Engineer: How does a nanobody grip helices where leucines and methionines lie among charged side chains? The target is a hemerythrin-like domain-containing protein from Thermoflexus.

Target: MEPNGSLPAIAAALRAEHRLLRQMIARMADWLTEDVPPEALKERGRMLFEALEDHARYEEEELFAHLRKRSPQARRLVEMMELVHEEVRETLRAALGSPDPREDLWTLLQLSQEHFDVEEKEVFPLAEEPSEMRPPQEGSPCLT

Starting nanobody: EVQLVESGGGLVQAGGSLRLSCVASGITYSFQPRAWYRQPPGNERDWVATIPFRKTYYADSVKGRFTVSRDNAKNTLYLQMNSLEPEDTATYYCWDWLYDIWGQGTLVTVSS

Analyst: All structures and binding effects here are computed estimates, not measurements. Numbering is sequential along each chain, not an antibody scheme. Each mutant is made from the template, the best binder so far, and replaces it only if predicted to be better.

Engineer: Is F53D likely to make the binder stickier?

Analyst: No, likely far less sticky. In CDR2, Phe53 rests against the target's Glu17, Leu20, Leu21, Ala51 and Asp54. Aspartate yields no reliable complex, presumably because it puts negative charge among leucines and acids.

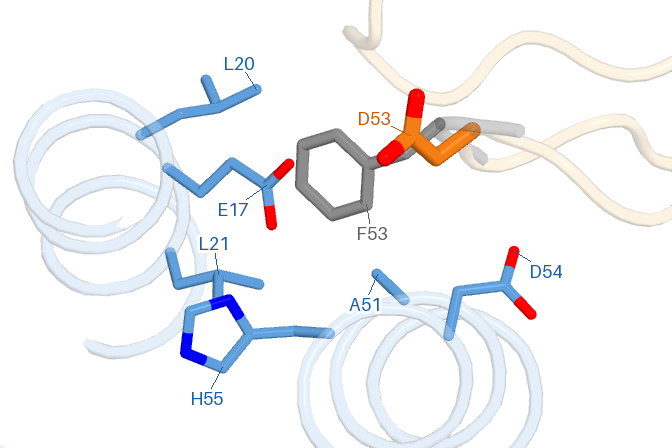
F53D, with the old side chain gray, the new one orange, and target residues including Glu17, Leu20, Leu21 and Asp54 blue. In every panel, a dashed line is a polar contact in that particular model; only those that persist from model to model count as bonds in the text.

Engineer: Does F31V+P52D weaken the hold?

Analyst: No, the predicted hold is about the same. In CDR1, Phe31 meets target Ala16 and Leu20, while valine only grazes Leu20. In CDR2, Pro52 touches target Glu50 and Ala51, while aspartate meets Ala51 and the like-charged Asp54. New packing elsewhere may compensate.

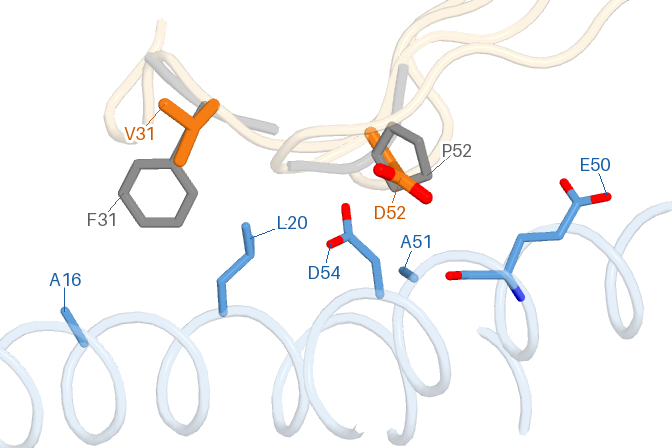
F31V+P52D with target Ala16, Leu20, Glu50, Ala51 and Asp54.

Engineer: Is D100N an improvement or a regression?

Analyst: Neither, it is predicted to be on par. Both side chains lie against target Trp31, so this CDR3 position seems not to need its charge.

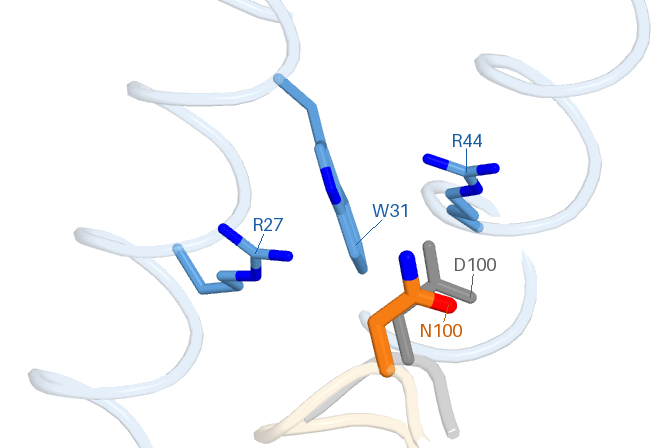
D100N with target Arg27, Trp31 and Arg44.

Engineer: In which direction does L98I push binding?

Analyst: Upward in the prediction, making this the template. In CDR3, isoleucine keeps leucine's contacts with target Gln23 and Met24, reaches Leu20 and adds a backbone hydrogen bond to Arg27. Its branching may fit better, although binder Trp97 loses a hydrogen bond to the backbone of target Arg44.

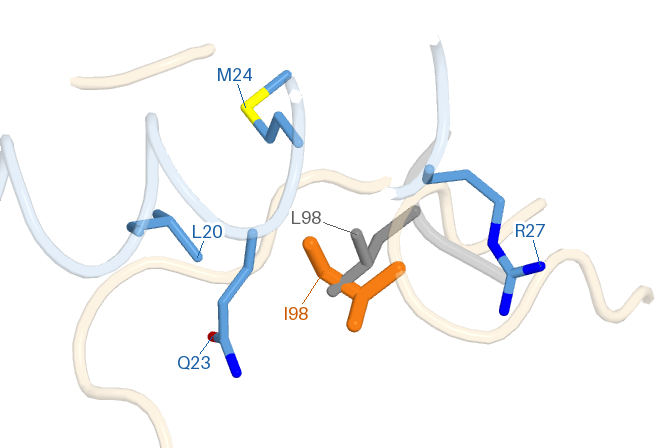
L98I with target Leu20, Gln23, Met24 and Arg27.

Engineer: Should I prioritize P52F+W97G?

Analyst: No, predicted binding falls sharply, with no dependable placement. Glycine removes the CDR3 ring nestled among target Met24, Met28, Trp31, Met47 and Leu48, while phenylalanine may crowd proline's spot beside target Ala51. Either could be responsible.

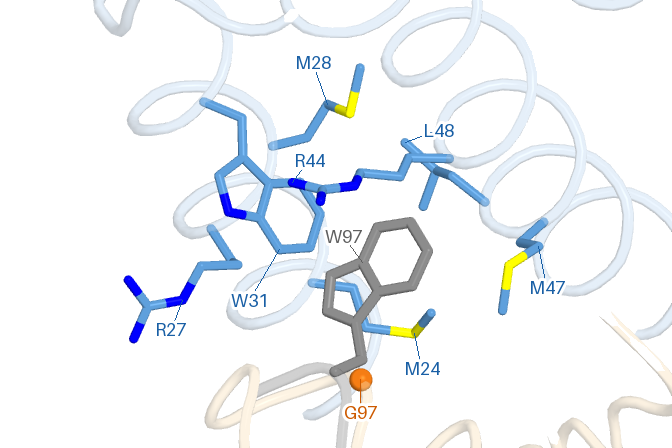
W97G, overlaid on the template's pose, with target Met24, Met28, Trp31 and Met47.

Engineer: With D100A, does the binder become less sticky?

Analyst: Yes, far less, as modelled. In this template Asp100 hydrogen-bonds to target Trp31. Alanine touches target Arg27 instead, and binder Tyr29 leaves target Leu20. Since asparagine is tolerated, a polar group here probably matters more than charge.

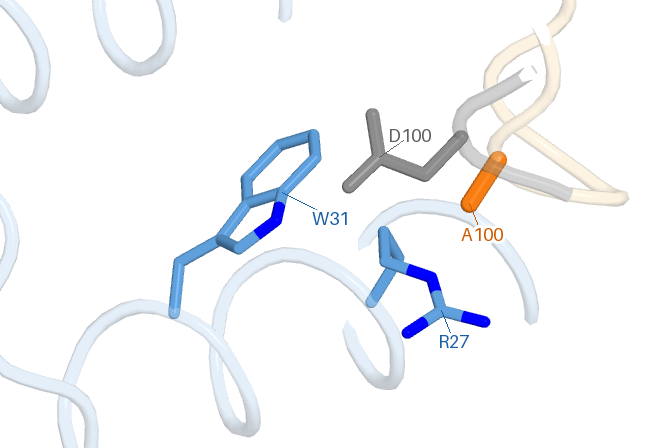
D100A with target Arg27 and Trp31.

Engineer: Is P52I likely to make the binder stickier?

Analyst: No, likely less sticky. Isoleucine trades target Glu50 for Met24, and binder Phe53 loses its backbone hydrogen bond to target Asp54. The bulkier residue may displace the loop, outweighing a new salt bridge from binder Lys55 to that aspartate.

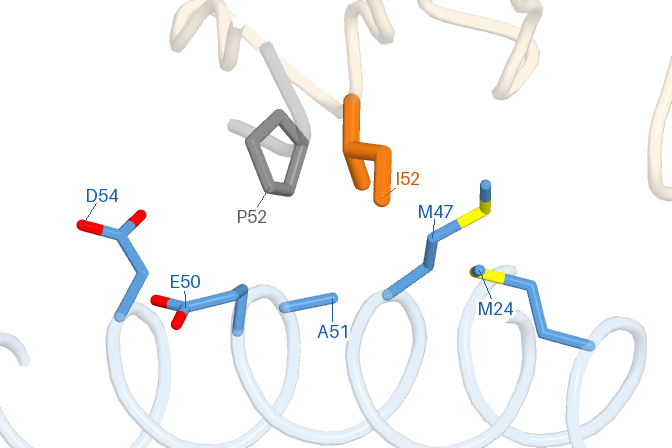
P52I with target Met24, Glu50, Ala51 and Asp54.

Engineer: Does F53R loosen the hold?

Analyst: Yes, the predicted hold is greatly reduced, and no credible complex emerges. Despite nearby acids, positive charge fails as negative charge does, suggesting that target Leu20 and Leu21 need a nonpolar partner.

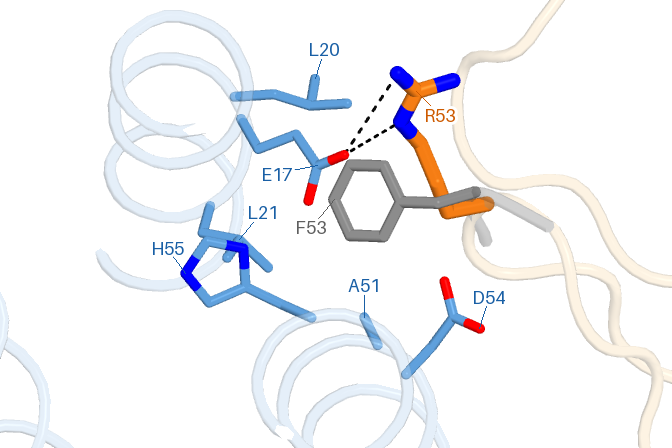
F53R with target Glu17, Leu20, Leu21 and Asp54.

Engineer: Is R54I an improvement or a regression?

Analyst: A large predicted regression, with the binder's placement uncertain. In CDR2, Arg54 forms salt bridges with target Glu17 and Asp54 and leans on Tyr58. Isoleucine cannot pair with those acids, which probably explains the loss.

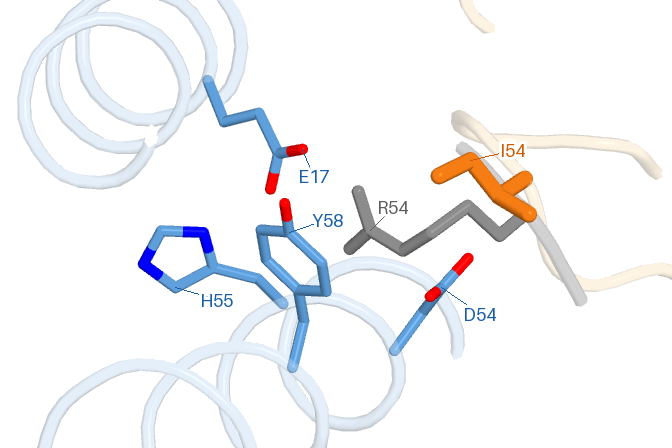
R54I, overlaid on the template's pose, with target Glu17, Asp54 and Tyr58.

Engineer: Which way does P52R+Y57K push binding?

Analyst: Steeply downward in the prediction, leaving no trustworthy arrangement. Both original CDR2 residues touch target Glu50, and binder Tyr57 hydrogen-bonds to its backbone. Arginine may be too large for proline's place, but the two effects cannot be separated.

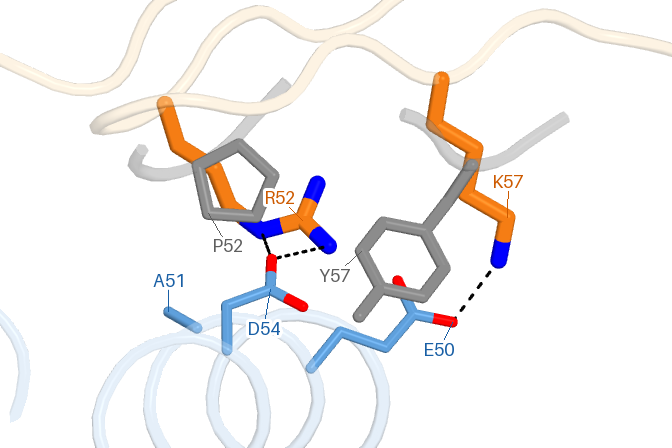
P52R+Y57K with target Glu50, Ala51 and Asp54.

Engineer: Does Y29H+Y57R deserve priority?

Analyst: No, expected binding falls. In CDR1, Tyr29 contacts target Leu20 and hydrogen-bonds to Gln23, whereas histidine hardly reaches either. Binder Arg57 replaces tyrosine's bond to the backbone of target Glu50 with a salt bridge, apparently too little to offset the losses.

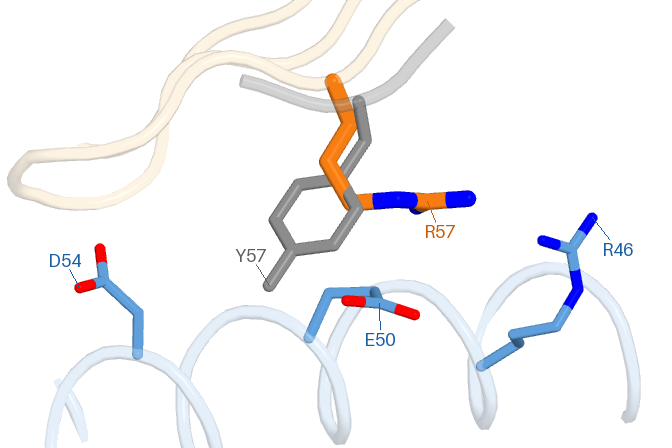
Y57R with target Arg46, Glu50 and Asp54.

Engineer: With W97F, does the binder become less sticky?

Analyst: No, it is predicted to be stickier and becomes the template. Phenylalanine stays against target Met24, Arg27, Trp31, Arg44 and Met47, but gives up Met28, Leu48 and a hydrogen bond to the Met24 backbone. These contacts don't explain the gain.

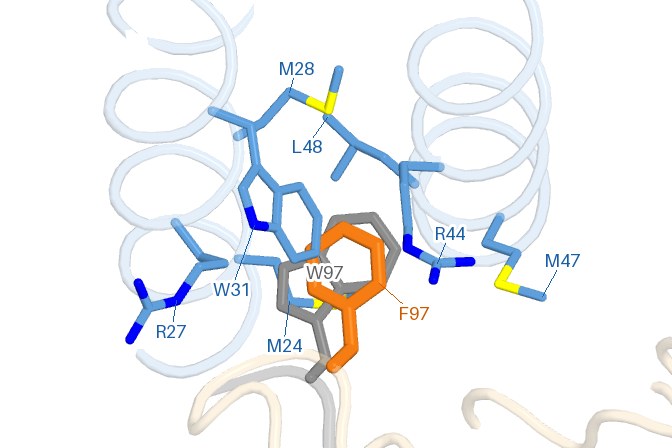
W97F with target Met24, Met28, Trp31, Met47 and Leu48.

Engineer: Is F53K+Y57D likely to be stickier?

Analyst: No, likely much less sticky. Binder Lys53 pairs with target Glu17 but abandons the leucines, while binder Asp57 puts like charge beside target Glu50, where tyrosine rested. Backbone hydrogen bonds from CDR2 to target Asp54 also vanish. Both mutations plausibly hurt.

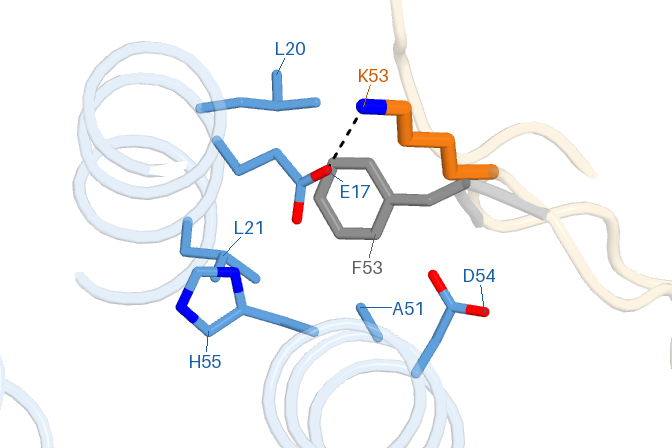
F53K with target Glu17, Leu20, Leu21 and Asp54.

Engineer: Does R54K+Y57R reduce the hold?

Analyst: Yes, the modelled hold is reduced. Binder Lys54 keeps the salt bridge to target Glu17 but loses arginine's bonds to target Asp54, as binder Phe53 also lets go of that residue. Binder Arg57, still against target Glu50, bridges to the aspartate instead, seemingly an inadequate substitute.

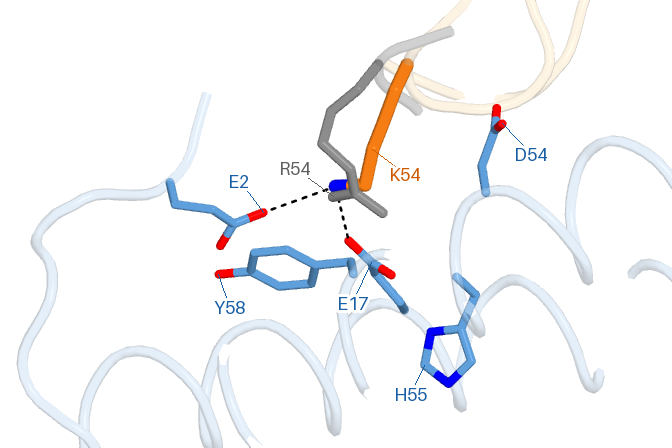
R54K with target Glu17, Asp54 and Tyr58.

Engineer: Is W95Y+Y99E an improvement or a regression?

Analyst: A large computed regression, without a convincing complex. In CDR3, Trp95 lies against target Trp31 and Met47, while Tyr99 only brushes target Arg27. That makes losing tryptophan the likelier cause, though neither mutation is tested alone.

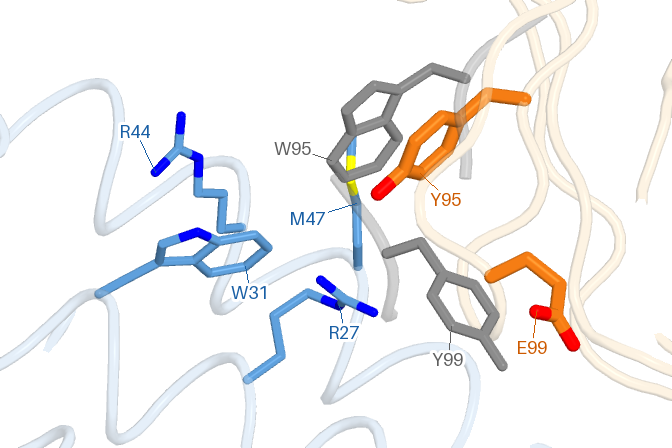
W95Y+Y99E with target Arg27, Trp31, Arg44 and Met47.

Engineer: In which direction does P33V+I98E push binding?

Analyst: Far downward, as predicted. Pro33 in CDR1 and Ile98 in CDR3 both cover target Leu20 and Met24. Valine keeps only Met24, and glutamate keeps neither, though it still meets target Gln23 and Arg27. Uncovering this hydrophobic patch is the probable cost.

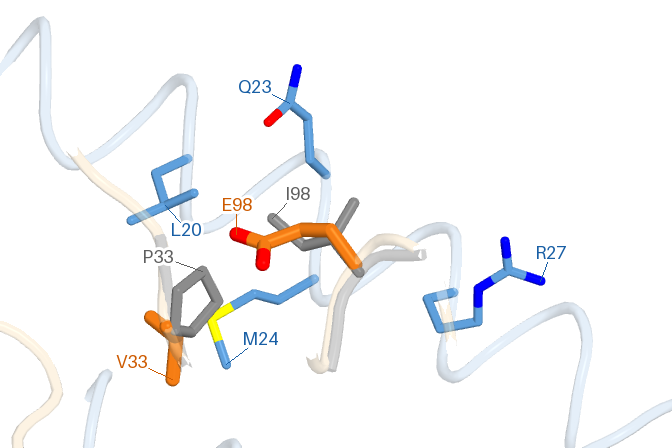
P33V+I98E with target Leu20, Gln23, Met24 and Arg27.

Engineer: Should I prioritize K55N+Y57N?

Analyst: Yes, predicted binding rises, and this becomes the template. In CDR2, Asn55 keeps lysine's packing and backbone hydrogen bond with target Asp54, and Asn57 touches target Glu50 as tyrosine does. The unchanged contacts leave the gain unexplained.

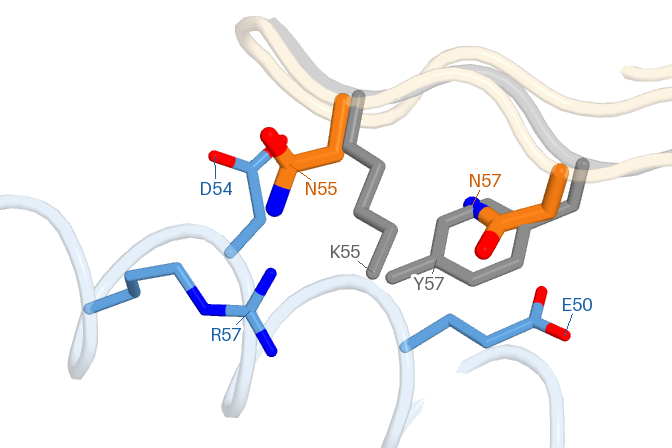
K55N+Y57N with target Glu50, Asp54 and Arg57.

Engineer: With P52S+F97M, does the binder become less sticky?

Analyst: No, it is expected to be stickier, and both mutations are kept. Serine gives up proline's contact with target Glu50 but hydrogen-bonds to target Asp54. Flexible methionine retains phenylalanine's contacts and adds target Met28. Binder Tyr29 also gains a hydrogen bond to target Arg19. Either mutation could supply the benefit.

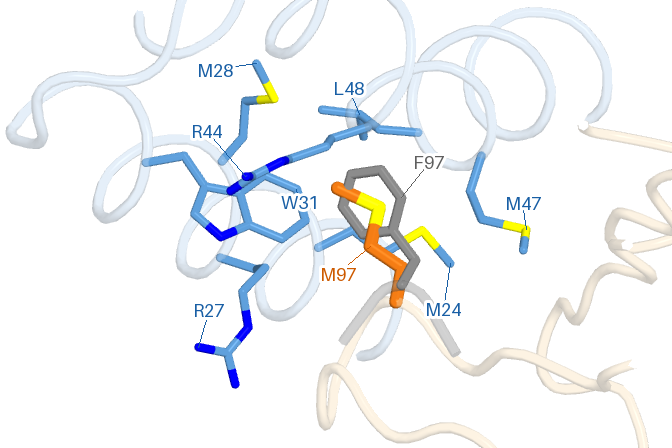
F97M with target Met24, Met28, Trp31, Met47 and Leu48.

Engineer: Which design is best overall?

Analyst: The one carrying P52S+K55N+Y57N+W97M+L98I, predicted to bind far better than the start, with a confidently modelled interface.

Final sequence: EVQLVESGGGLVQAGGSLRLSCVASGITYSFQPRAWYRQPPGNERDWVATISFRNTNYADSVKGRFTVSRDNAKNTLYLQMNSLEPEDTATYYCWDMIYDIWGQGTLVTVSS

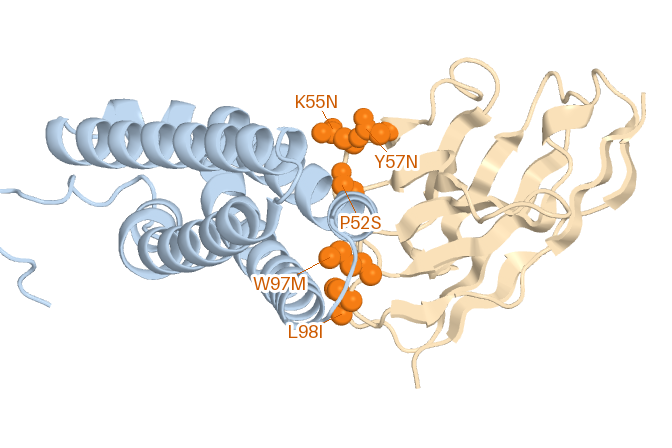
The final complex, with the target pale blue, the binder pale orange and side chains that differ from the start as orange spheres.

Engineer: What does this target want from a binder?

Analyst: The predictions favor hydrophobic cover bordered by well-placed polar groups. In CDR2, that means Phe53 on target Leu20 and Leu21, and binder Arg54 pairing with target Glu17 and Asp54. Small polar residues suit binder positions 52, 55 and 57, though that evidence comes from paired mutations.

In CDR3, they favor Ile98 over target Leu20 and Met24, phenylalanine or methionine at 97 between target Met24 and Met47, and probably Trp95. Binder position 100 prefers aspartate or asparagine beside target Trp31.

They disfavor either charge at binder position 53, isoleucine at 52 or 54, and alanine at 100. Glycine at 97 and glutamate at 98 are suspect too. A new salt bridge appears to be a poor trade for hydrophobic packing or for the backbone hydrogen bonds to target Asp54.